# Side-chain swaps in a minibinder against a NIPSNAP domain protein

The site on this NIPSNAP domain-containing protein from the TACK group posed a mixed chemical problem. Aromatic and aliphatic side chains lay beside acidic and basic ones, across helices, strands and loops. A binder had to cover the nonpolar surface without burying charges that had no partner.

Target sequence: MTVFIVRTYVVKPDKLKEHNEWGKKLVALMKKQPRLFRGAKSMRVLSHKYGGKVGGFTAMWKFDSLADAEQWERGFVEVKESAELRAAFLSLIVPGSYSECIWEPVRTVNRKPKKPYTR

Starting binder sequence: GLSDAEQRRRAEEAVAEILSKLGELQRHIEESDRAASPSDTSEERDRRALKRFQLKRRLWNAVNDAAVNTPPSPRLTAAIRLVALLTPLV

Backbone model:
């Protein structure tokens, strides 16, 4: 069953540039070691333009199952190359602002796309 | 506010809570790995994965509570950093 891991956080106002550089490093790691992200069908990071939290960001990760999401997490945390990114992330965000949710699509409304890629 | 002794006690309680929750998560991962079998159904795999995410949520609730409600200390900072190294945040 398709699931979304949805992580929301607030970036410190004086760390927005560093957060952008952090995101570039994450994307570079994904390209360099795609096996570490196996099972992740897509990833999007969205800034909260209006509503939500001022300075807030949401990262959405799509998986074919919760077990696939768990497998992805294992690979990511077991690789030393991602450790710097994981440690640096906390210095960029407002303490206590981090949350994580697991969501499922509402099947009567949301149909699987015919194409393998969505925006 | 709080006396120095009370601040130190709160910081140690927060550290202990974070480390306790991290230990629960790590024990579940070890137990789940021992119980895993190629014959497991997808439902069995998803149930173990859900438990891992539930334990990770309890861990992050403790981290968030400490970050908001506890005066900073070197031990608290180290505990929170350890959680960040051992769990994904993105």
């Amino acid at each position: 069953m398709t699931v979304f891991i949805v992580r929301t956080y607030v970036v410190k106002p004086d760390k927005l540039k560093e957060h952008n550089e952090w995101g570039k490093k994450l994307v570079a790691l994904m390209k360099k070691q795609p096996r570490l992200f196996r099972g992740a069908k897509s990833m999007r990071v969205l800034s909260h333009k209006y509503g939500g939290k001022v300075g807030g960001f949401t990262a959405m990760w799509k998986f074919d199952s919760l077990a696939d999401a768990e497998q992805w997490e294992r690979g990511f945390v077991e690789v030393k190359e991602s450790a710097e990114l994981r440690a640096a992330f906390l210095s960029l965000i407002v303490p206590g602002s981090y949350s994580e949710c697991i969501w499922e699509p509402v099947r009567t409304v949301n149909r699987k796309p015919k194409k393998p890629y969505t925006r | 506010g709080l006396s120095d002794a009370e601040q130190r006690r709160r910081a140690e309680e927060a550290v202990a809570e974070i480390l306790s929750k991290l230990g629960e998560l790590q024990r579940h991962i070890e137990e789940s790995d021992r119980a895993a079998s190629p014959s497991d159904t997808s439902e069995e795999r998803d149930r173990r994965a859900l438990k891992r995410f539930q334990l990770k949520r309890r861990l992050w609730n403790a981290v968030n509570d400490a970050a908001v409600n506890t005066p900073p200390s070197p031990r608290l900072t180290a505990a929170i950093r350890l959680v960040a190294l051992l769990t994904p945040l993105v």

All structures and outcomes described here were computed from models of the interface, and none was measured.

The 90-residue starting binder met the target mainly through its second helix, its third helix and its C-terminal tail. A script chose the swaps, and each trial was built on and compared with the best design so far, called the reference. Swaps always name binder residues.

## Trial 1: Phe53Leu and Leu85Phe

With Phe53Leu and Leu85Phe together, the design ranked far lower than the starting reference. In the binder's second helix, Phe53 had lain against target Ile5, Leu66, Ala69, Glu70, Glu73 and Ile102, whereas leucine reached only Ile102. In the third helix, Phe85 kept the leucine's contact with target Ala83 and its backbone hydrogen bond to target Arg86. The lost ring was the likelier cause, although this pairing could not establish that.

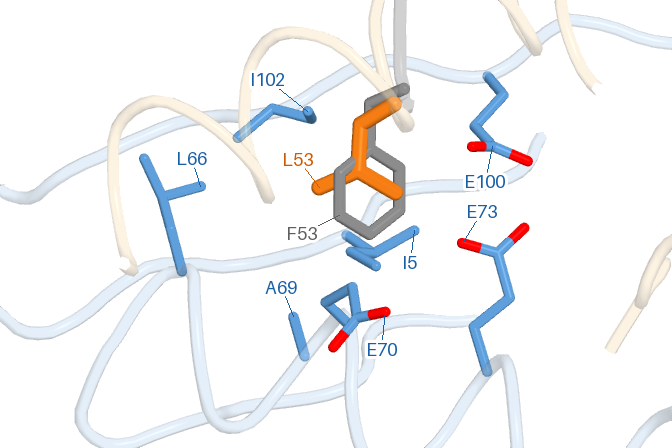
Phe53Leu is shown with the old side chain in gray, the new one in orange and target residues, including Ile5, Leu66 and Ile102, in blue. In every panel, a dashed line is a polar contact in that particular model; the discussion ignores those that don't recur across predictions.

## Trial 2: Pro88Ser

Pro88Ser left the predicted affinity about the same. The proline, in the binder's tail, had rested on target Trp72, Glu73, Phe76 and Val77. Serine gave up Phe76 and Val77 but hydrogen-bonded to target Arg7 and, through the backbone, to Glu73. The polar gains may have offset the nonpolar losses, and the reference kept its proline.

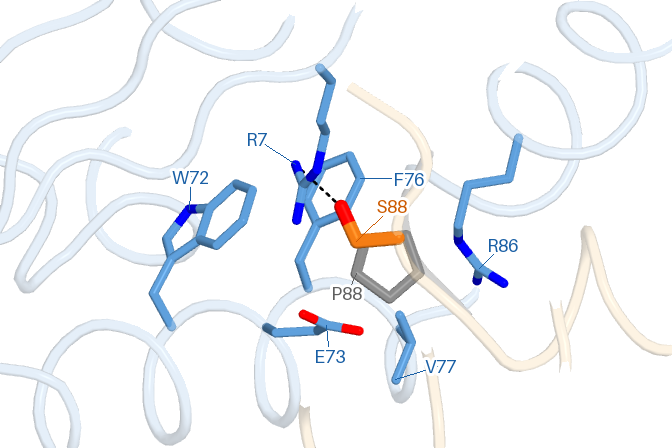
Pro88Ser is shown with target Arg7, Trp72, Glu73, Phe76 and Val77.

## Trial 3: Leu89Val

The modelled interaction got stronger with Leu89Val, and this design became the reference. In the tail, leucine had touched target Phe89, Leu90 and Tyr98. Valine retained the aromatic partners and lost Leu90, while the neighboring binder Val90 gained contact with target Trp72. A shorter, β-branched side chain may have let the tail settle more comfortably, though the contacts alone did not clearly explain the gain.

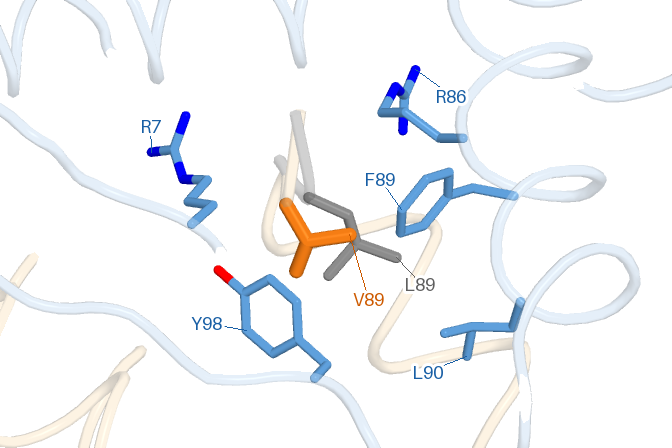
Leu89Val is shown with target Phe89, Leu90 and Tyr98.

## Trial 4: Ala49Gln

Ala49Gln was computed to be strongly unfavorable. Like alanine, glutamine at this second-helix position touched target Leu66 and Glu70. However, binder Asp46 lost its hydrogen bond to the backbone of target Ala67, and binder Phe53 lost target Ala69 and Glu70. New contacts around the third helix and tail did not compensate. The longer side chain probably wedged apart helices that alanine had allowed to sit close.

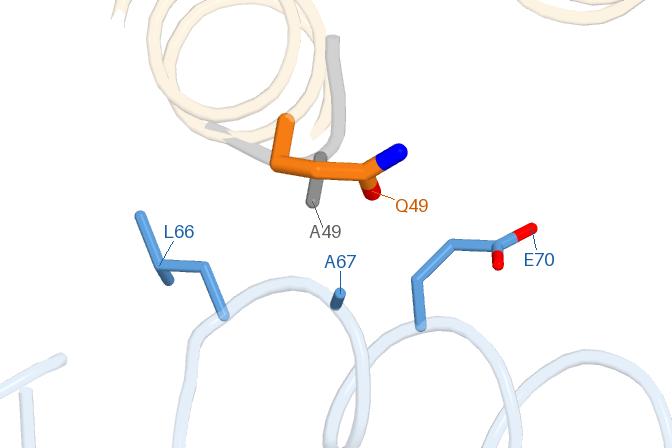
Ala49Gln is shown with target Leu66, Ala67 and Glu70.

## Trial 5: Ile29Arg and Val90Phe

Combining Ile29Arg with Val90Phe produced no clear change in rank, and the reference stood. In the first helix, Ile29 had only grazed target Arg74. Arginine lay against it, bringing like charges together, and formed a salt bridge with target Glu78. At the binder's C-terminus, phenylalanine kept target Trp22 and exchanged Trp72 and Phe76 for Tyr9, Leu26, Val45, Ala59 and Phe89. The backbone hydrogen bond to target Arg7 survived, but the one to Trp61 did not, so wider packing came with losses.

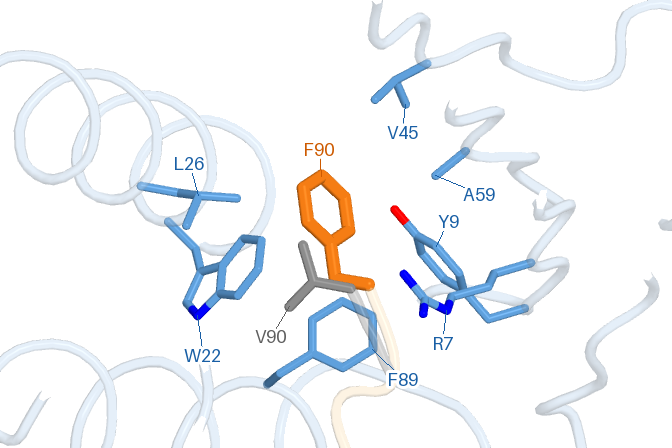
Val90Phe is shown with target Arg7, Tyr9, Trp22, Leu26, Val45, Ala59 and Phe89.

## Trial 6: Ile29Arg and Arg52Ala

Ile29Arg paired with Arg52Ala was predicted to stabilize the complex, and both swaps entered the reference. Arg29 again lay against target Arg74, this time without the bridge to Glu78. In the second helix, Arg52 had formed a salt bridge with target Glu70 but had also sat near the positive Arg74. Alanine simply touched Glu70. Binder Ala49 gained target Ala67, while binder Val90 lost Trp72. Removing bulk and charge at position 52 may have let the helices approach more closely, but neither swap was tested alone.

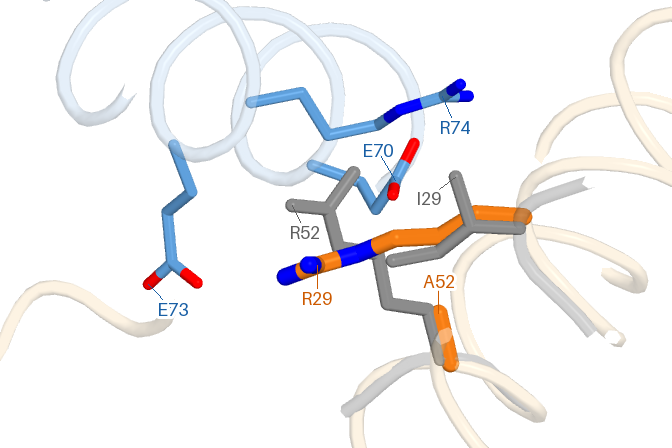
Arg52Ala and Ile29Arg are shown with target Glu70, Glu73 and Arg74.

## Trial 7: Pro88Ser and Val90Phe

The design carrying Pro88Ser and Val90Phe ranked level with the reference and was not kept. Serine again traded target Phe76 and Val77 for hydrogen bonds to Arg7 and Glu73. Phe90 preserved the valine's backbone bonds to target Arg7 and Trp61 and its packing on Trp22 and Phe76, and added target Leu26, Leu85, Arg86 and Phe89. This region apparently had room for a ring, though filling it brought no predicted benefit in either pairing.

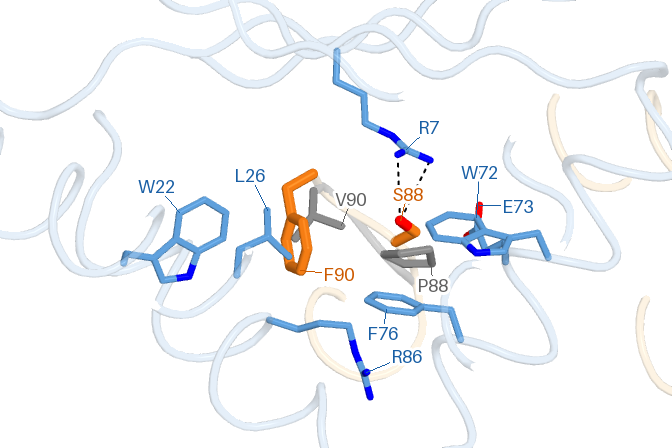
Val90Phe and Pro88Ser are shown with target Arg7, Trp22, Leu26, Trp72, Glu73 and Phe76.

## Trial 8: Asp46Asn

Asp46Asn was computed to be neutral, so aspartate stayed. Both side chains hydrogen-bonded from the second helix to the backbone of target Ala67. Because asparagine has a similar shape but no charge, the result suggested that this bond did not need a negative partner.

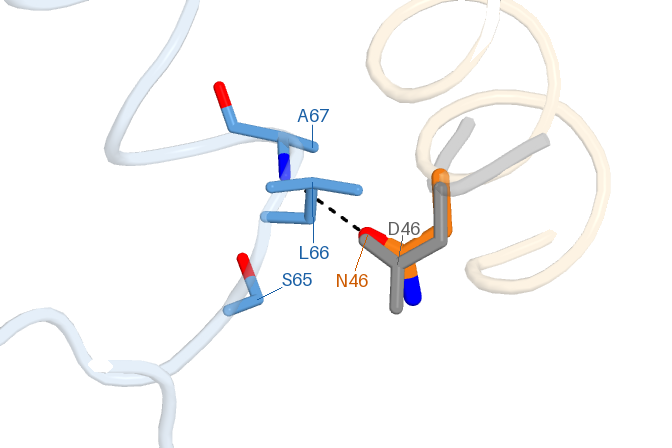
Asp46Asn is shown with target Ser65, Leu66 and Ala67.

## Trial 9: Phe53Tyr and Val89Ala

Predicted affinity was essentially unchanged by Phe53Tyr with Val89Ala, and neither was carried forward. Tyrosine kept all the phenylalanine's partners, added target Glu100, and hydrogen-bonded to target Glu73 and the backbone of Ala69 and Glu70. Ala89 still touched target Phe89 and Tyr98. Both swaps appeared tolerated, although a gain from one could have masked a loss from the other.

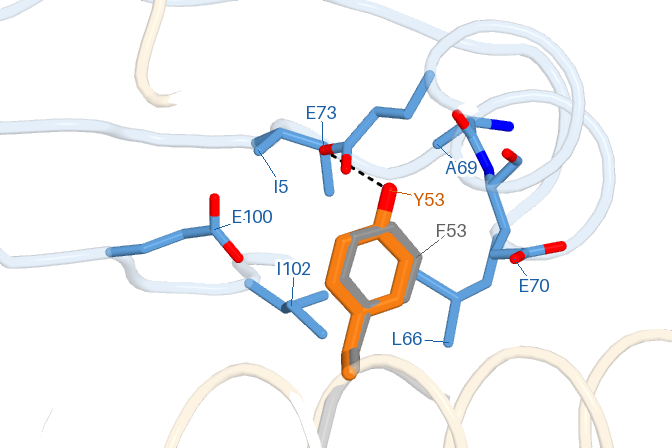
Phe53Tyr is shown with target Ile5, Leu66, Ala69, Glu70, Glu73, Glu100 and Ile102.

## Trial 10: Leu86Glu

Leu86Glu neither raised nor lowered the ranking appreciably, and the reference was retained. This third-helix leucine had only brushed target Val77 and Arg86. Glutamate brushed Val77 alone and formed no salt bridge with the arginine. The position was probably too peripheral for the added charge to matter.

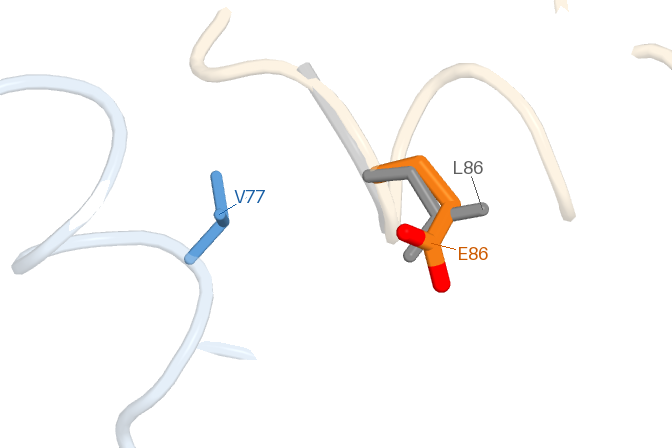
Leu86Glu is shown with target Val77.

## Trial 11: Phe53Leu

On its own, Phe53Leu made the modelled interaction weaker. Leucine held target Glu70 and Ile102 but lost Ile5, Leu66, Ala69 and Glu73, and binder Lys56 no longer packed against target Glu100. A hydrophobic side chain was evidently not enough; the broad, flat ring seemed necessary to span the target's helix and strands. The penalty was smaller than in trial 1, which had included Leu85Phe and used an earlier reference.

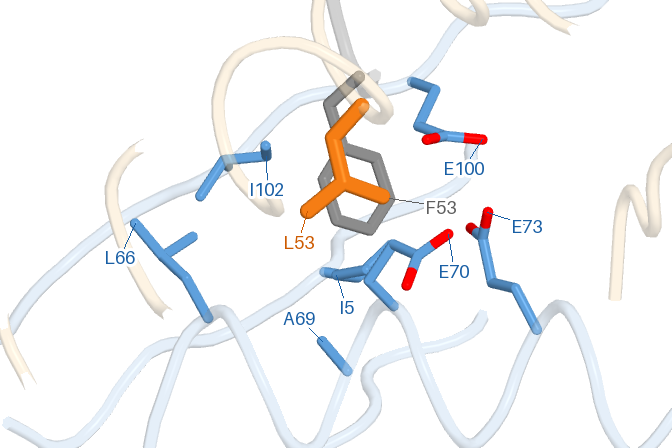
Phe53Leu is shown with target Ile5, Leu66, Ala69, Glu70, Glu73 and Ile102.

## Trial 12: Ile80Ala and Leu85Lys

Ile80Ala and Leu85Lys together had little computed effect and were not adopted. In the third helix, position 80 made only glancing contact with target Leu90 before and after. Lys85 kept the leucine's packing on target Ala83 and Ala87 and its backbone bond to target Arg86, probably helped by lysine's long aliphatic stem. Both Lys85 and binder Arg81 formed salt bridges with target Glu84. These may have added little because water competes for surface charges.

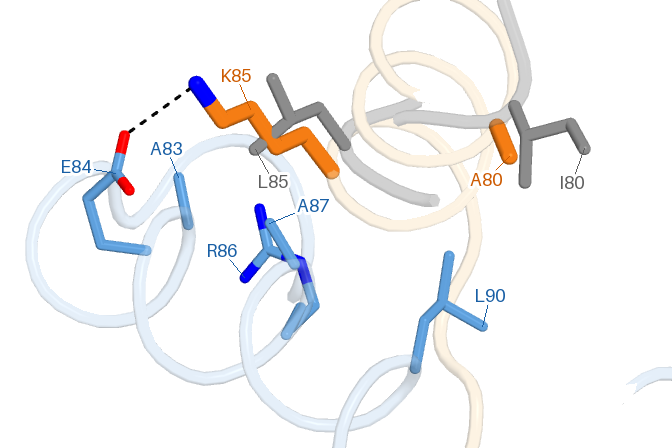
Leu85Lys and Ile80Ala are shown with target Ala83, Glu84, Arg86, Ala87 and Leu90.

## Trial 13: Leu50Ser and Ala84Asp

Predicted affinity was lower with Leu50Ser and Ala84Asp. In the second helix, Leu50 had covered target Leu66, which serine scarcely reached. In the third, Asp84 kept the alanine's contact with target Leu90 and touched target Arg86 without forming a salt bridge, while binder Leu85 lost target Ala83 and Ala87. Either uncovering one leucine or placing a carboxylate against the other could have been responsible.

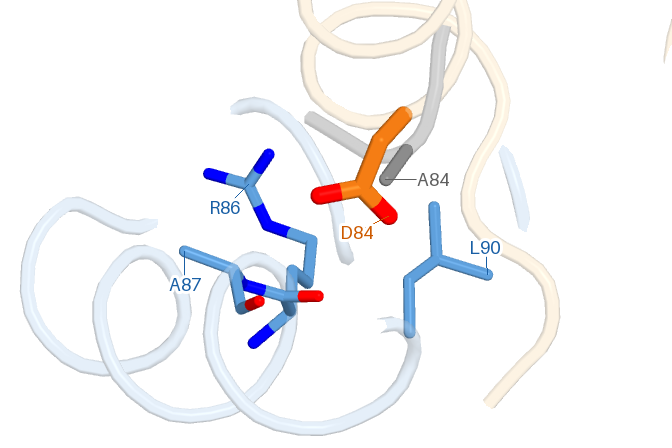
Ala84Asp is shown with target Arg86, Ala87 and Leu90.

## Trial 14: Ala49Val and Leu50Lys

Ala49Val with Leu50Lys was predicted to destabilize the complex markedly. Valine kept target Leu66 and Glu70 but lost target Ala67, and lysine made no lasting contact in place of the leucine's packing on Leu66. Binder Asp46 lost its hydrogen bond, binder Ala52 lost Glu70, and binder Phe53 lost Leu66. The disruption resembled that from Ala49Gln and again suggested crowding at position 49, although Leu50Lys may have contributed.

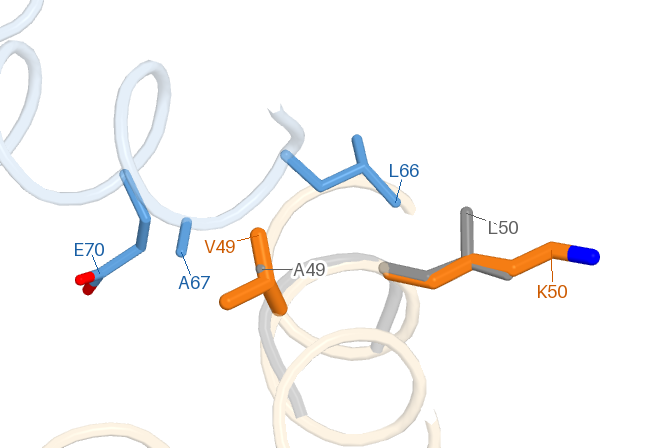
Ala49Val and Leu50Lys are shown with target Leu66, Ala67 and Glu70.

## Trial 15: Arg29Lys and Phe53Met

The combination of Arg29Lys and Phe53Met ranked lower than the reference. Lys29 still lay against target Arg74 and gained a backbone hydrogen bond with it. Methionine reproduced most of the ring's contacts but missed target Ile5. Binder Ala49 also lost target Ala67, and binder Lys56 lost its packing on Glu100. A flexible chain may have filled the space less well than a ring, but the two swaps were not separated.

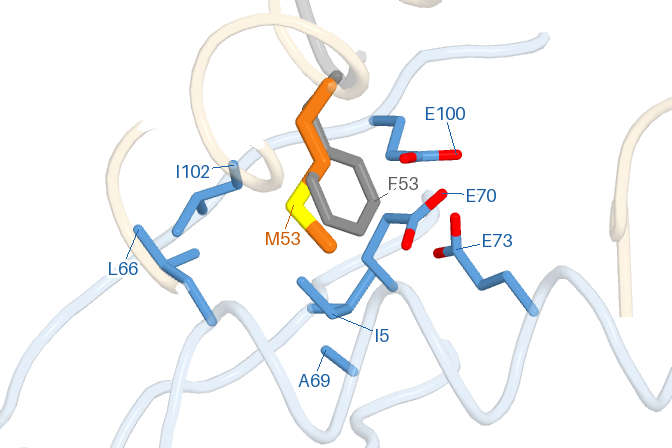
Phe53Met is shown with target Ile5, Leu66, Ala69, Glu70, Glu73 and Ile102.

## Trial 16: Phe53Val and Arg81Trp

The modelled interaction became much weaker with Phe53Val and Arg81Trp. Of the phenylalanine's partners, valine retained only target Ile102. In the third helix, Arg81 had been in marginal contact with target Ala87, whereas tryptophan rested on target Leu90. Neither this contact nor new salt bridges from binder Arg29 to target Glu70 and Glu73 rescued the design. Given the result for Phe53Leu alone, the poorly filled space at position 53 was the probable cause.

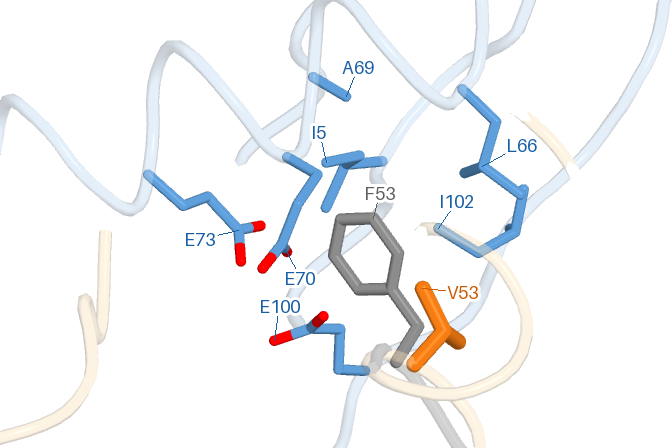
Phe53Val is shown with target Ile5, Leu66, Ala69, Glu70, Glu73 and Ile102.

## Trial 17: Ala67Val and Leu86Arg

Ala67Val together with Leu86Arg was computed to be unfavorable. Position 67, in the binder's second helix, touched target Pro95 as either alanine or valine. Position 86 remained at the fringe of target Val77 and Arg86. The contacts did not explain the decline. Valine's lower helix propensity and repulsion between the new arginine and target Arg86 were both possibilities.

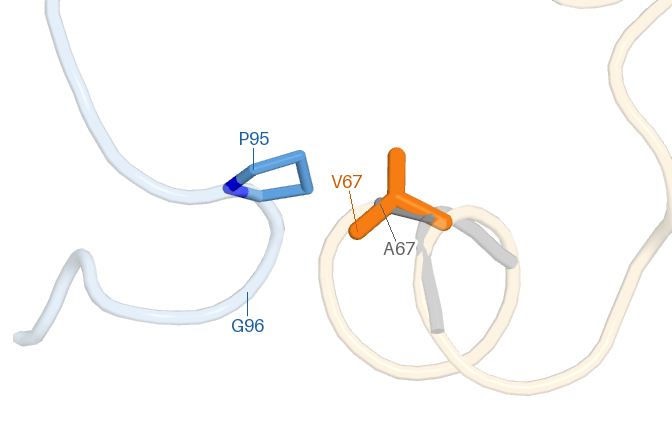
Ala67Val is shown with target Pro95 and Gly96.

## Trial 18: Leu50Ala and Ala67Lys

Leu50Ala and Ala67Lys jointly lowered the predicted affinity. Ala50 was too short to cover target Leu66 as leucine had. Lys67 kept the contact with target Pro95 but found no acidic partner, and binder Leu85 lost target Ala87. Every replacement of Leu50 had loosened its contact with Leu66 and accompanied a decline, which suggested that this packing mattered, though a second swap was always present.

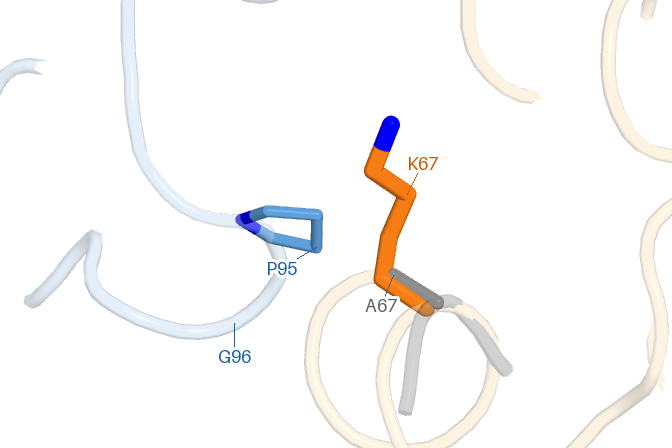
Ala67Lys is shown with target Pro95 and Gly96.

## Trial 19: Leu86Asp

Leu86Asp ranked about even with the reference and was not kept. Like glutamate, aspartate only skimmed target Val77 and lost the leucine's faint contact with target Arg86. Binder Leu85 also lost target Ala87, at no evident cost. Position 86 again appeared to tolerate an acid without gaining from it.

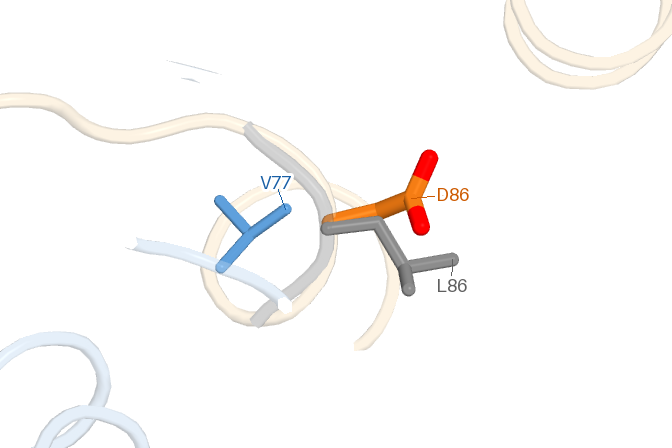
Leu86Asp is shown with target Val77.

## Final design

The best design was the reference established in trial 6, carrying Ile29Arg, Arg52Ala and Leu89Val. It ranked higher than the start, and its interface was predicted with confidence.

Final binder sequence: GLSDAEQRRRAEEAVAEILSKLGELQRHREESDRAASPSDTSEERDRRALKAFQLKRRLWNAVNDAAVNTPPSPRLTAAIRLVALLTPVV

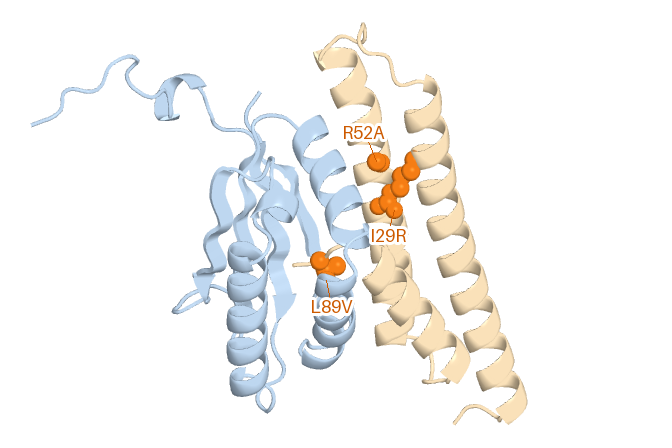
The final complex is shown with the target in pale blue, the binder in pale orange and the side chains that differ from the start as orange spheres.

## What the target wants from a binder

The predictions favored a second helix fitted closely to the target surface around Leu66 and Glu70. On the binder, this called for an aromatic ring at position 53, either phenylalanine or possibly tyrosine, a small alanine at 49, and probably a leucine at 50 to cover target Leu66. Alanine at 52 was favored in combination with arginine at 29. Either aspartate or asparagine at 46 served to bond with the target backbone.

In the binder's tail, the predictions favored valine over leucine at 89, against target Phe89 and Tyr98. Position 88 accepted proline or serine, and position 90 held valine or phenylalanine near target Trp22, with a backbone bond to Arg7. Other modelled contacts were never tested by a swap: binder Asp33 paired with target Arg74, binder Lys56 with target Glu73 and Glu100, and binder Trp60 and Asn64 with target Tyr98.

The predictions argued most clearly against enlarging binder position 49 or replacing the ring at 53 with an aliphatic chain. Paired swaps gave weaker grounds for avoiding small or polar residues at 50, larger ones at 67, aspartate at 84 and arginine at 86. Extra salt bridges at the rim brought no evident computed gain, and a close fit around the second helix appeared to matter more.